Researcher: The target is a BON domain-containing protein from Phenylobacterium, possibly just one domain of it: MPELAIYPISDLRIRVEVQDRLRHTPGLDASDIEVKVDHCEVRLGGVVWSDADALRAVAVAVAVDGVKRVKNTLLVQAKRGGMGTGFLAP

The starting design is an 87-residue minibinder: SPSSSSSSSFEEVLEEIEREIEEEELDEELRELFITAMRLMMSFMERRGKPPSALRVAFSSFIAALRASRRSSREAFAAFFLAILDN

Here is the predicted structure of the unmutated complex.
Amino acid sequence: MPELAIYPISDLRIRVEVQDRLRHTPGLDASDIEVKVDHCEVRLGGVVWSDADALRAVAVAVAVDGVKRVKNTLLVQAKRGGMGTGFLAP
Amino acid sequence: SPSSSSSSSFEEVLEEIEREIEEEELDEELRELFITAMRLMMSFMERRGKPPSALRVAFSSFIAALRASRRSSREAFAAFFLAILDN
Repeated sequence: MPELAIYPISDLRIRVEVQDRLRHTPGLDASDIEVKVDHCEVRLGGVVWSDADALRAVAVAVAVDGVKRVKNTLLVQAKRGGMGTGFLAP
Repeated sequence: SPSSSSSSSFEEVLEEIEREIEEEELDEELRELFITAMRLMMSFMERRGKPPSALRVAFSSFIAALRASRRSSREAFAAFFLAILDN
């Protein structure tokens, strides 16, 4: 019977902790963020609504013990109500 | 008067920050992680039209918080990141 490997348990713990911290980050809608962890590398995917939110997710992942790298593949989208198309953005 | 020696770019400020991170007593993995995260913060500030000095000030605040606090460097770094983004 194969023993539980420390590597898979570490990646699982990291993933669960990142997901939990994202859910508890004020002002961050984490419902469409996907978290994958492989060899202590956290890959953040899915959708956020601003580039600031993407960086909030990165900061959350950096805080988790054992994380060695964070890759940001989040898609930044305007919120669904963006009909008349915004105009002048800073 | 505008800062006449203001030829500093975001890249120059980041290089100074990378050297300062290398001087801190941190694990090699943490150094690389923090440098990578600072590059993302740089890109964010540049897109928002922030001056390079904003990145310098942000990093100086992080270092001050890190040295004043006995908590983990990861938590200090994340807290400073989140504080900047919430402004």

How does it sit?

Modeller: Every structure and outcome here is computed by a prediction model, and none is measured. The binder rests helices 2 and 4 against a target helix and neighbouring strand. Its hydrophobic side chains cover target L55, V58, A59 and V62. Salt bridges surround that patch: binder E29 to target K68, binder R47 and R48 to target D51, binder D86 to target R56, and binder R74 to target D65. R74 also hydrogen-bonds to the target backbone at V62, V64 and V67.

Researcher: What happens with two binder substitutions, F to L at position 10 and E to D at position 29?

Modeller: Predicted affinity rises, and this variant becomes the running best. Position 10, in helix 1, has no lasting target contact either way. In helix 2, the shorter D29 keeps the packing and salt bridge with target K68. The contacts don't explain the gain.

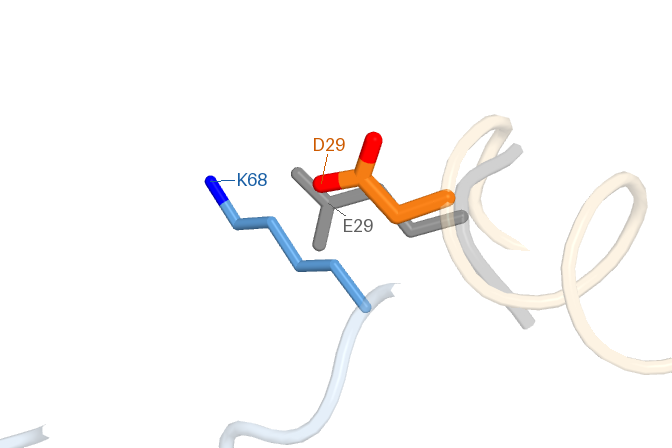
E to D at position 29 beside target K68, with the old side chain gray, the new one orange and the target residue blue. Here and below, any dashes link polar atoms that lie close in one sampled model; a bond that most other predictions lack is treated as absent in the text.

Researcher: And L to M at position 33 with L to Q at position 40?

Modeller: Predicted binding is stronger, so both carry forward. In helix 2, flexible M33 keeps leucine's contacts with target V62, K68, R69 and V70 and adds V67. Position 40 trades packing against target V58 for a hydrogen bond to target N72, a natural partner for an amide. Either substitution could be responsible.

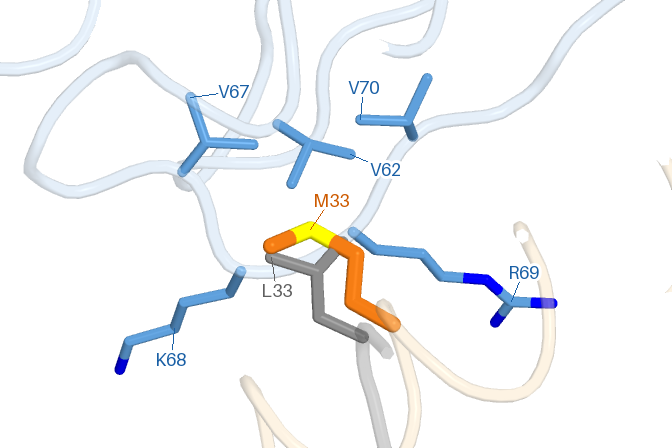
L to M at position 33, with target V62 and V67 through V70.

Researcher: What about I to L at position 35, F to I at position 81 and L to I at position 85?

Modeller: Together they are predicted to improve binding, and all join the running best. In helix 4, I81 retains target A59 and adds L55, while I85 retains target L55 and R56 but loses A52 and a backbone hydrogen bond to R56. Binder L82 also leaves R56, and position 35 stays off the interface. Branched aliphatic side chains may fit this helix better, though no substitution is isolated.

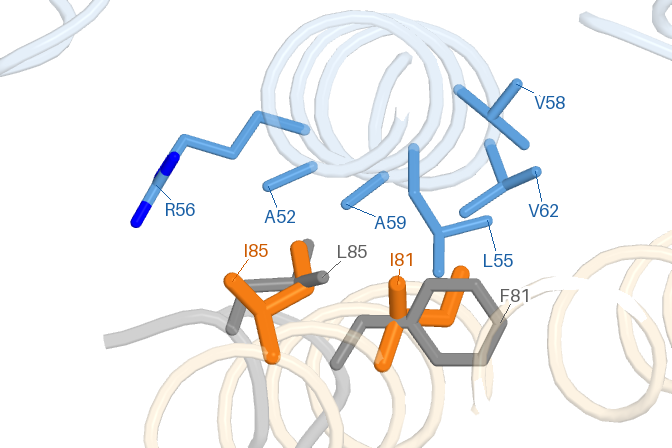
L to I at position 85 and F to I at position 81, with target residues including L55, R56 and A59.

Researcher: I to S at position 17, with M to L at position 33?

Modeller: Predicted affinity falls sharply, and the binder cannot be placed reliably. I17 had no lasting target contact, but a small polar serine in helix 1 might weaken the binder's own fold. Leucine at 33 is less suspect, since the starting design had it.

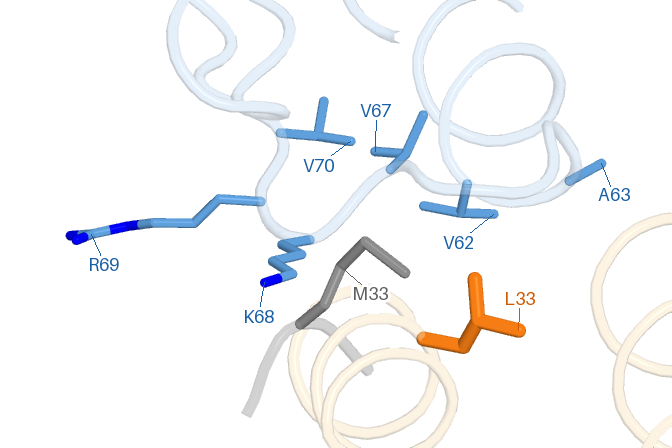
M to L at position 33 near target V62 and V67 through V70, with the variant overlaid on the earlier pose.

Researcher: Suppose M to L at position 33 comes with S to R at position 9 instead.

Modeller: Predicted binding is essentially unchanged, and the running best stays. L33 loses only target V67, and loop position 9 engages nothing on the target before or after. That points toward S17 as the previous variant's problem.

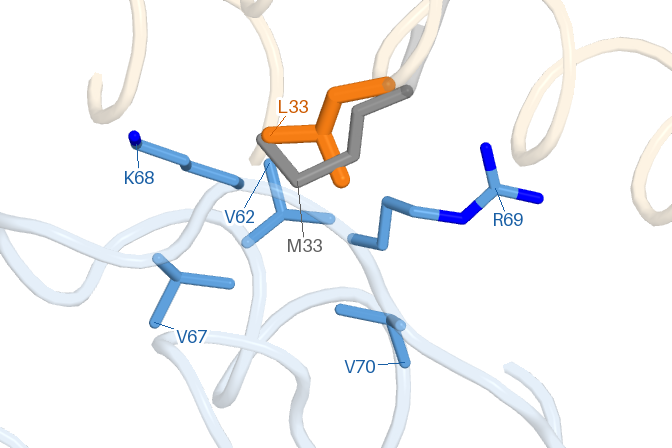
M to L at position 33 beside target V62 and V67 through V70.

Researcher: And S to R at position 8 with M to L at position 33?

Modeller: Predicted affinity is about level, so neither is kept. Here L33 holds target V67 but loses V70, while binder E32 gains a salt bridge to target R69 without evident net benefit. Loop position 8 remains outside the interface.

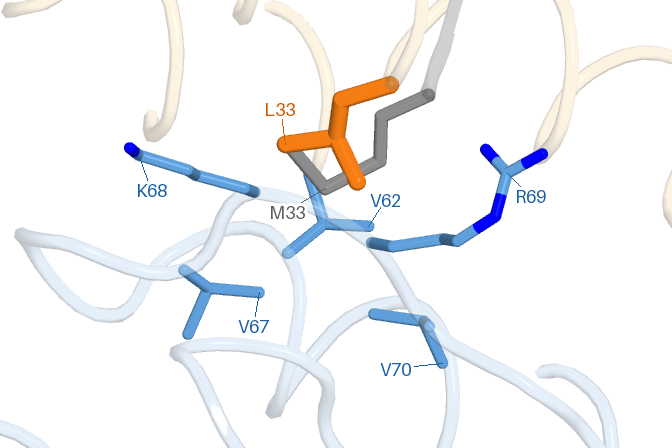
Target V62 and V67 through V70 around M to L at position 33.

Researcher: What of S to A at position 3, again with M to L at position 33?

Modeller: There is no real change in predicted binding, and the running best stands. Loop position 3 has no persistent target partner, and L33 reaches everything methionine did. The two look nearly interchangeable, which hints that Q40 mattered more in their earlier shared gain.

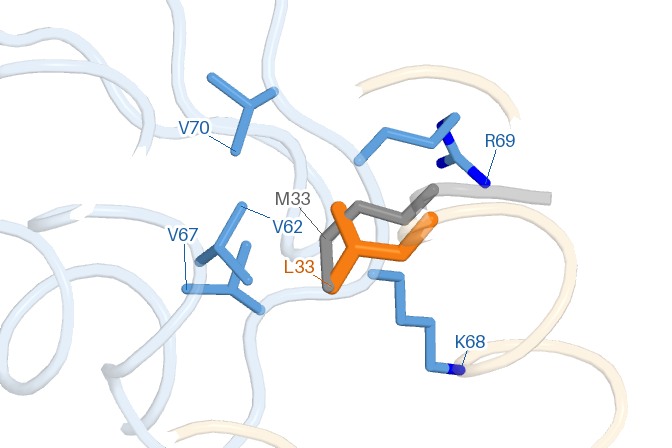
M to L at position 33, shown against target V62 and V67 through V70.

Researcher: How about M to Q at position 41 and D to E at position 86?

Modeller: Predicted binding is much weaker, with no dependable bound arrangement. M41, in helix 2, lay against target L55, and D86, in helix 4, paired with target R56. A polar amide may suit that leucine poorly, or the longer acid may misalign the salt bridge; the effects can't be separated.

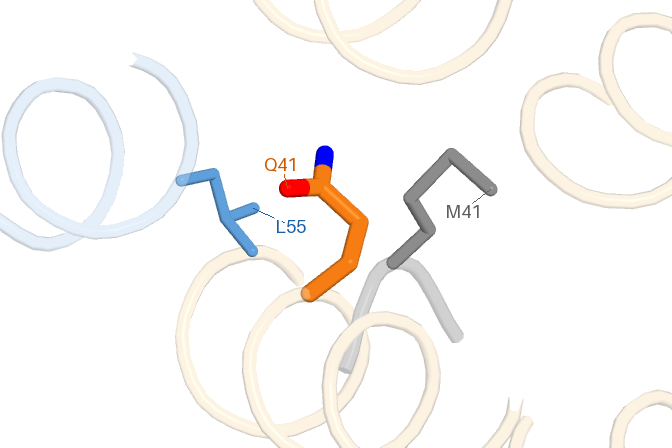
M to Q at position 41 beside target L55.

Researcher: F to V at position 44, plus L to Y at position 82?

Modeller: This pair is predicted to impair binding. F44, in helix 2, spanned target D51, A52 and L55, and the smaller valine loses A52. In helix 4, Y82 keeps target A59 and adds R56, while binder I85 picks up target A52. Those additions may not replace the phenyl ring's coverage, or tyrosine may itself fit poorly.

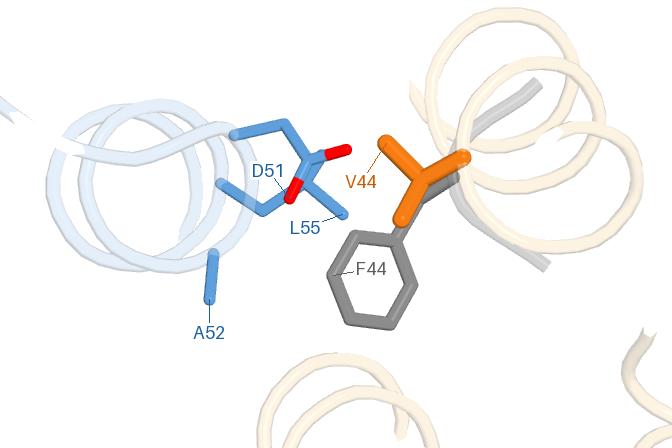
F to V at position 44, with target D51, A52 and L55.

Researcher: What does M to L at position 33 do alongside F to Y at position 77?

Modeller: Predicted affinity falls. L33 loses target V67, while Y77, in helix 4, rests against target V62, which phenylalanine only grazed. Since L33 was tolerated elsewhere, tyrosine is the likelier cause, perhaps because its hydroxyl sits in nonpolar surroundings.

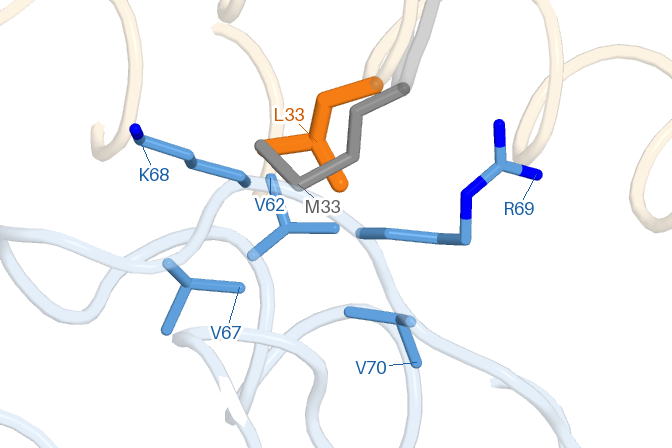
M to L at position 33 next to target V62 and V67 through V70.

Researcher: Take A to V at position 37, F to L at position 44 and R to K at position 48.

Modeller: Predicted binding is greatly reduced. Along helix 2, L44 keeps only target L55, K48 loses arginine's salt bridge to target D51, and V37, like alanine, merely brushes the surface. Binder R74 also leaves target D65, although binder E32 gains target R69 and binder I85 gains target A52. Losing both contacts with D51 plausibly matters, and keeping a positive charge did not preserve the pairing here.

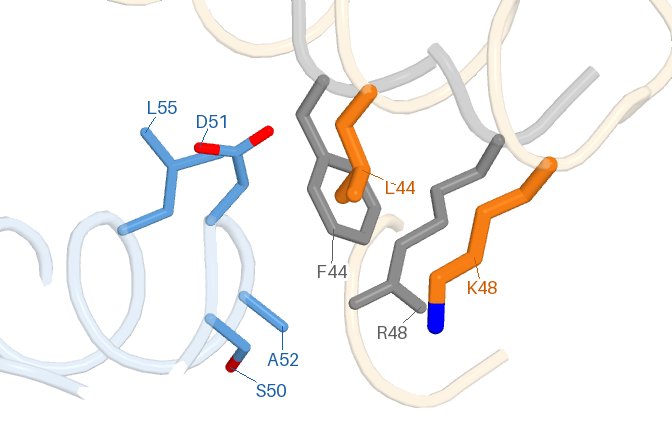
F to L at position 44 and R to K at position 48, with target S50, D51, A52 and L55.

Researcher: R to W at position 48 and R to L at position 74?

Modeller: Predicted affinity falls steeply, and no trustworthy placement emerges. Tryptophan cannot form the salt bridge to target D51. In helix 4, leucine's side chain cannot donate the hydrogen bonds R74 made to the target backbone. Two polar anchors probably go at once.

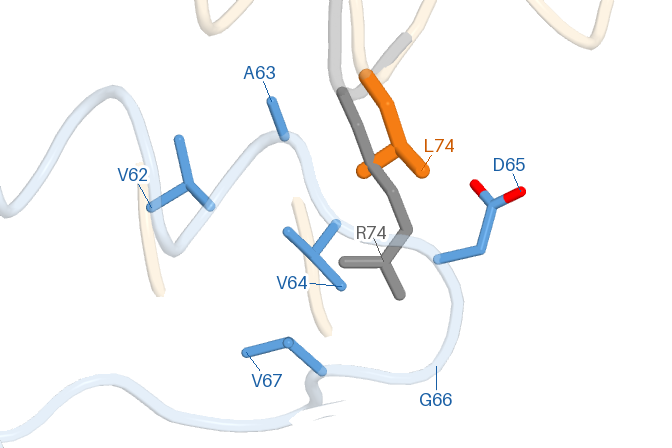
R to L at position 74 near target V62 through V67, with the variant overlaid on the earlier pose.

Researcher: And M to V at position 41 with R to L at position 74?

Modeller: Predicted binding is weaker. V41 still meets target L55, but L74 exchanges arginine's backbone hydrogen bonds and loop contacts for packing against target V62 and K68. Binder D29 moves from target K68 to R69, binder M33 loses target V62, and binder I81 gains target V58. The missing hydrogen bonds seem the likeliest cost, though V41 may contribute.

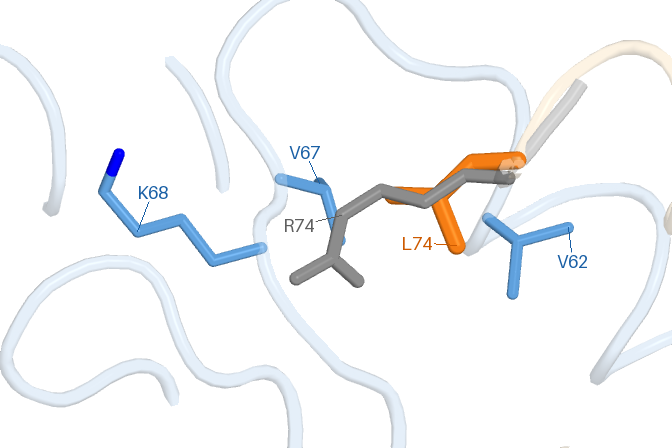
R to L at position 74 near target V62, V67 and K68, with the old binder overlaid on the new pose.

Researcher: What about R to H at position 48 and R to V at position 74?

Modeller: They are predicted to impair binding severely, leaving the binder's position uncertain. Histidine is shorter than arginine and mostly neutral, so it is probably a poor partner for target D51. Valine's side chain offers the target backbone no hydrogen bonds.

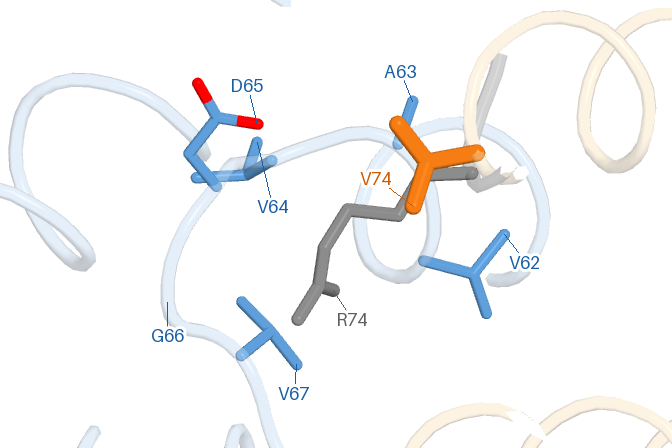
R to V at position 74 near target V62 through V67, with the variant superimposed on the earlier pose.

Researcher: Consider R to V at position 74, L to F at position 82 and I to L at position 85.

Modeller: Predicted binding is far weaker, without a credible docked structure. Besides removing R74, these helix 4 substitutions reshape the side chains that met target A59, L55 and R56. Losing arginine would fit the earlier results, but the blame can't be divided.

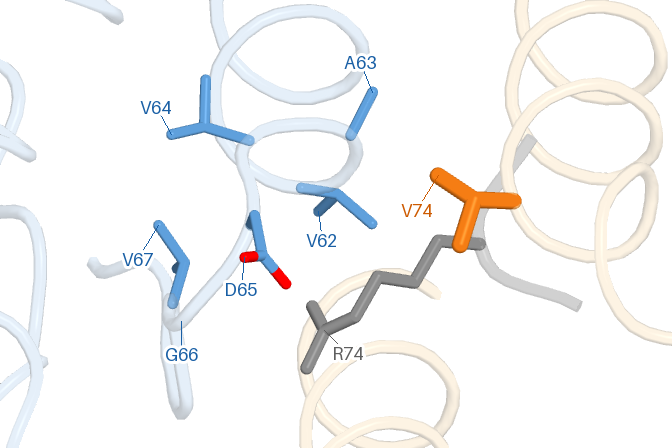
R to V at position 74, with target V62 through V67.

Researcher: D to W at position 29, M to F at position 41 and I to L at position 85?

Modeller: Predicted affinity falls a long way, and the binder shifts. W29 spreads from target K68 onto V62, R69 and V70 and hydrogen-bonds to the K68 backbone. L85 adds target A52, and binder R74 regains its salt bridge to target D65. However, F41 only skims target L55, and binder Q40, F44 and M33 lose target N72, D51 and R69, respectively. The bulky rings may gain local contact by displacing the wider interface.

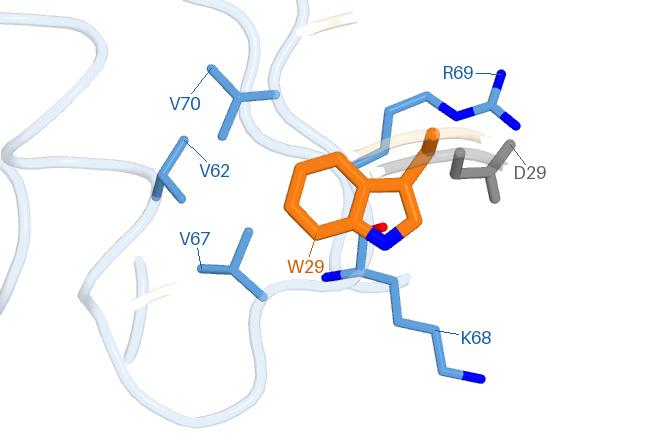
D to W at position 29 near target V62 and V67 through V70, with the old binder overlaid on the new pose.

Researcher: How do Q to Y at position 40 and I to R at position 81 fare?

Modeller: Predicted binding is sharply reduced, and the complex is too uncertain to read contacts from. Tyrosine may be too large to reproduce glutamine's hydrogen bond to target N72, while arginine would bring charge to the hydrophobic patch at target L55 and A59. Either could be disruptive.

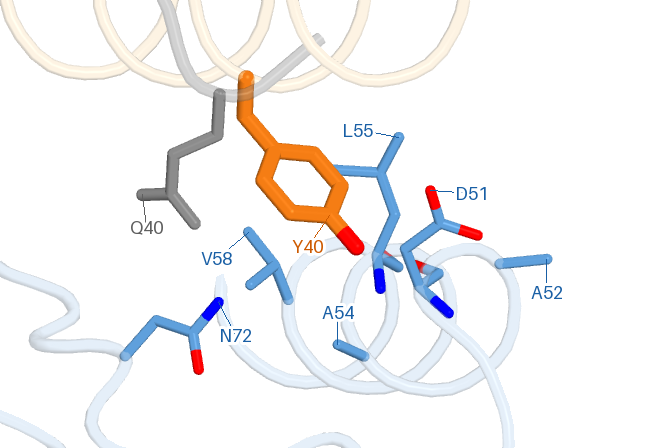
Q to Y at position 40 near target L55, V58 and N72, with the variant overlaid on the earlier pose.

Researcher: M to L at position 33, S to G at position 69 and F to M at position 77?

Modeller: Predicted binding is about the same, so the running best is retained. L33 loses target V67 and K68, and binder loop position 69 stays off the interface. M77 settles against target V62, as tyrosine did, suggesting that the side chain's chemistry matters more than merely making that contact.

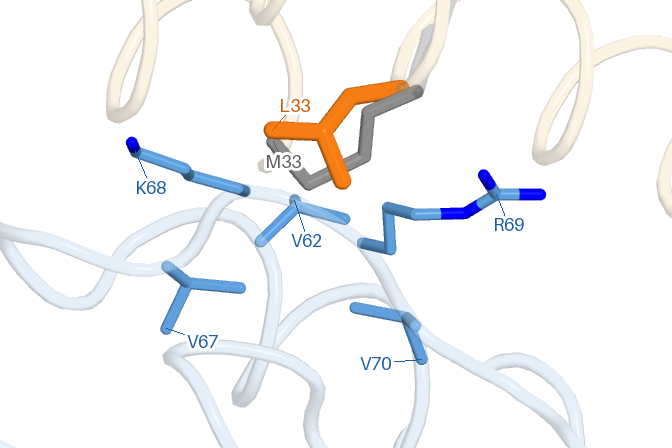
M to L at position 33 alongside target V62 and V67 through V70.

Researcher: And D to Y at position 29 with R to V at position 74?

Modeller: Predicted affinity falls markedly, and the binder sits differently. Y29 meets target R69 instead of K68, and V74 touches target V62 without arginine's hydrogen bonds. Binder Q40 gains target L55, but binder F44 loses target D51 and L55, and binder R48 loses its salt bridge. Changes at one end apparently unseat the other.

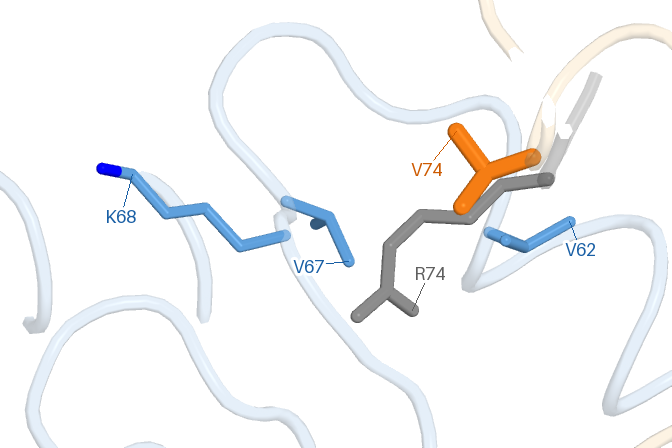
R to V at position 74 near target V62, V67 and K68, with the old binder superimposed on the new pose.

Researcher: Which design is best overall?

Modeller: The one carrying L10, D29, M33, L35, Q40, I81 and I85. Its predicted binding is far stronger than the starting design's, and its interface is modelled with confidence.

Its sequence is: SPSSSSSSSLEEVLEEIEREIEEEELDEDLREMFLTAMRQMMSFMERRGKPPSALRVAFSSFIAALRASRRSSREAFAAFILAIIDN

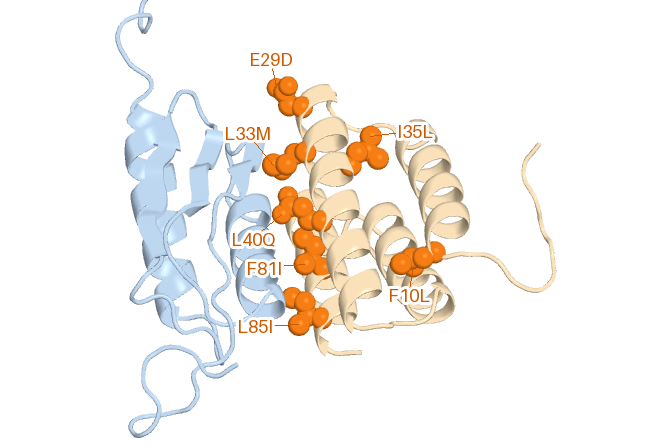
The whole final complex, with the target pale blue, the binder pale orange and side chains that differ from the start as orange spheres.

Researcher: So what does this target want from a binder?

Modeller: The predictions favor a hydrophobic centre with polar anchors around it. Binder M41, F44, A78, I81, L82 and I85 cover the target helix around L55 and A59, with an aromatic ring at 44 and aliphatic side chains along helix 4. Methionine or leucine suits position 33, against target V62 and the nearby strand, and phenylalanine or methionine suits 77.

At the edges, they favor arginine at 74 for the target loop's backbone, arginine at 48 for target D51, glutamine at 40 for target N72, and aspartates at 86 and 29 beside target R56 and K68.

They argue against replacing R74, since every variant lacking it has weaker predicted binding. They also disfavor large aromatics at 29, smaller residues at 44, and polar or charged residues at 17, 41, 77 and 81. Because the substitutions came in groups, each of these single-position preferences remains an inference.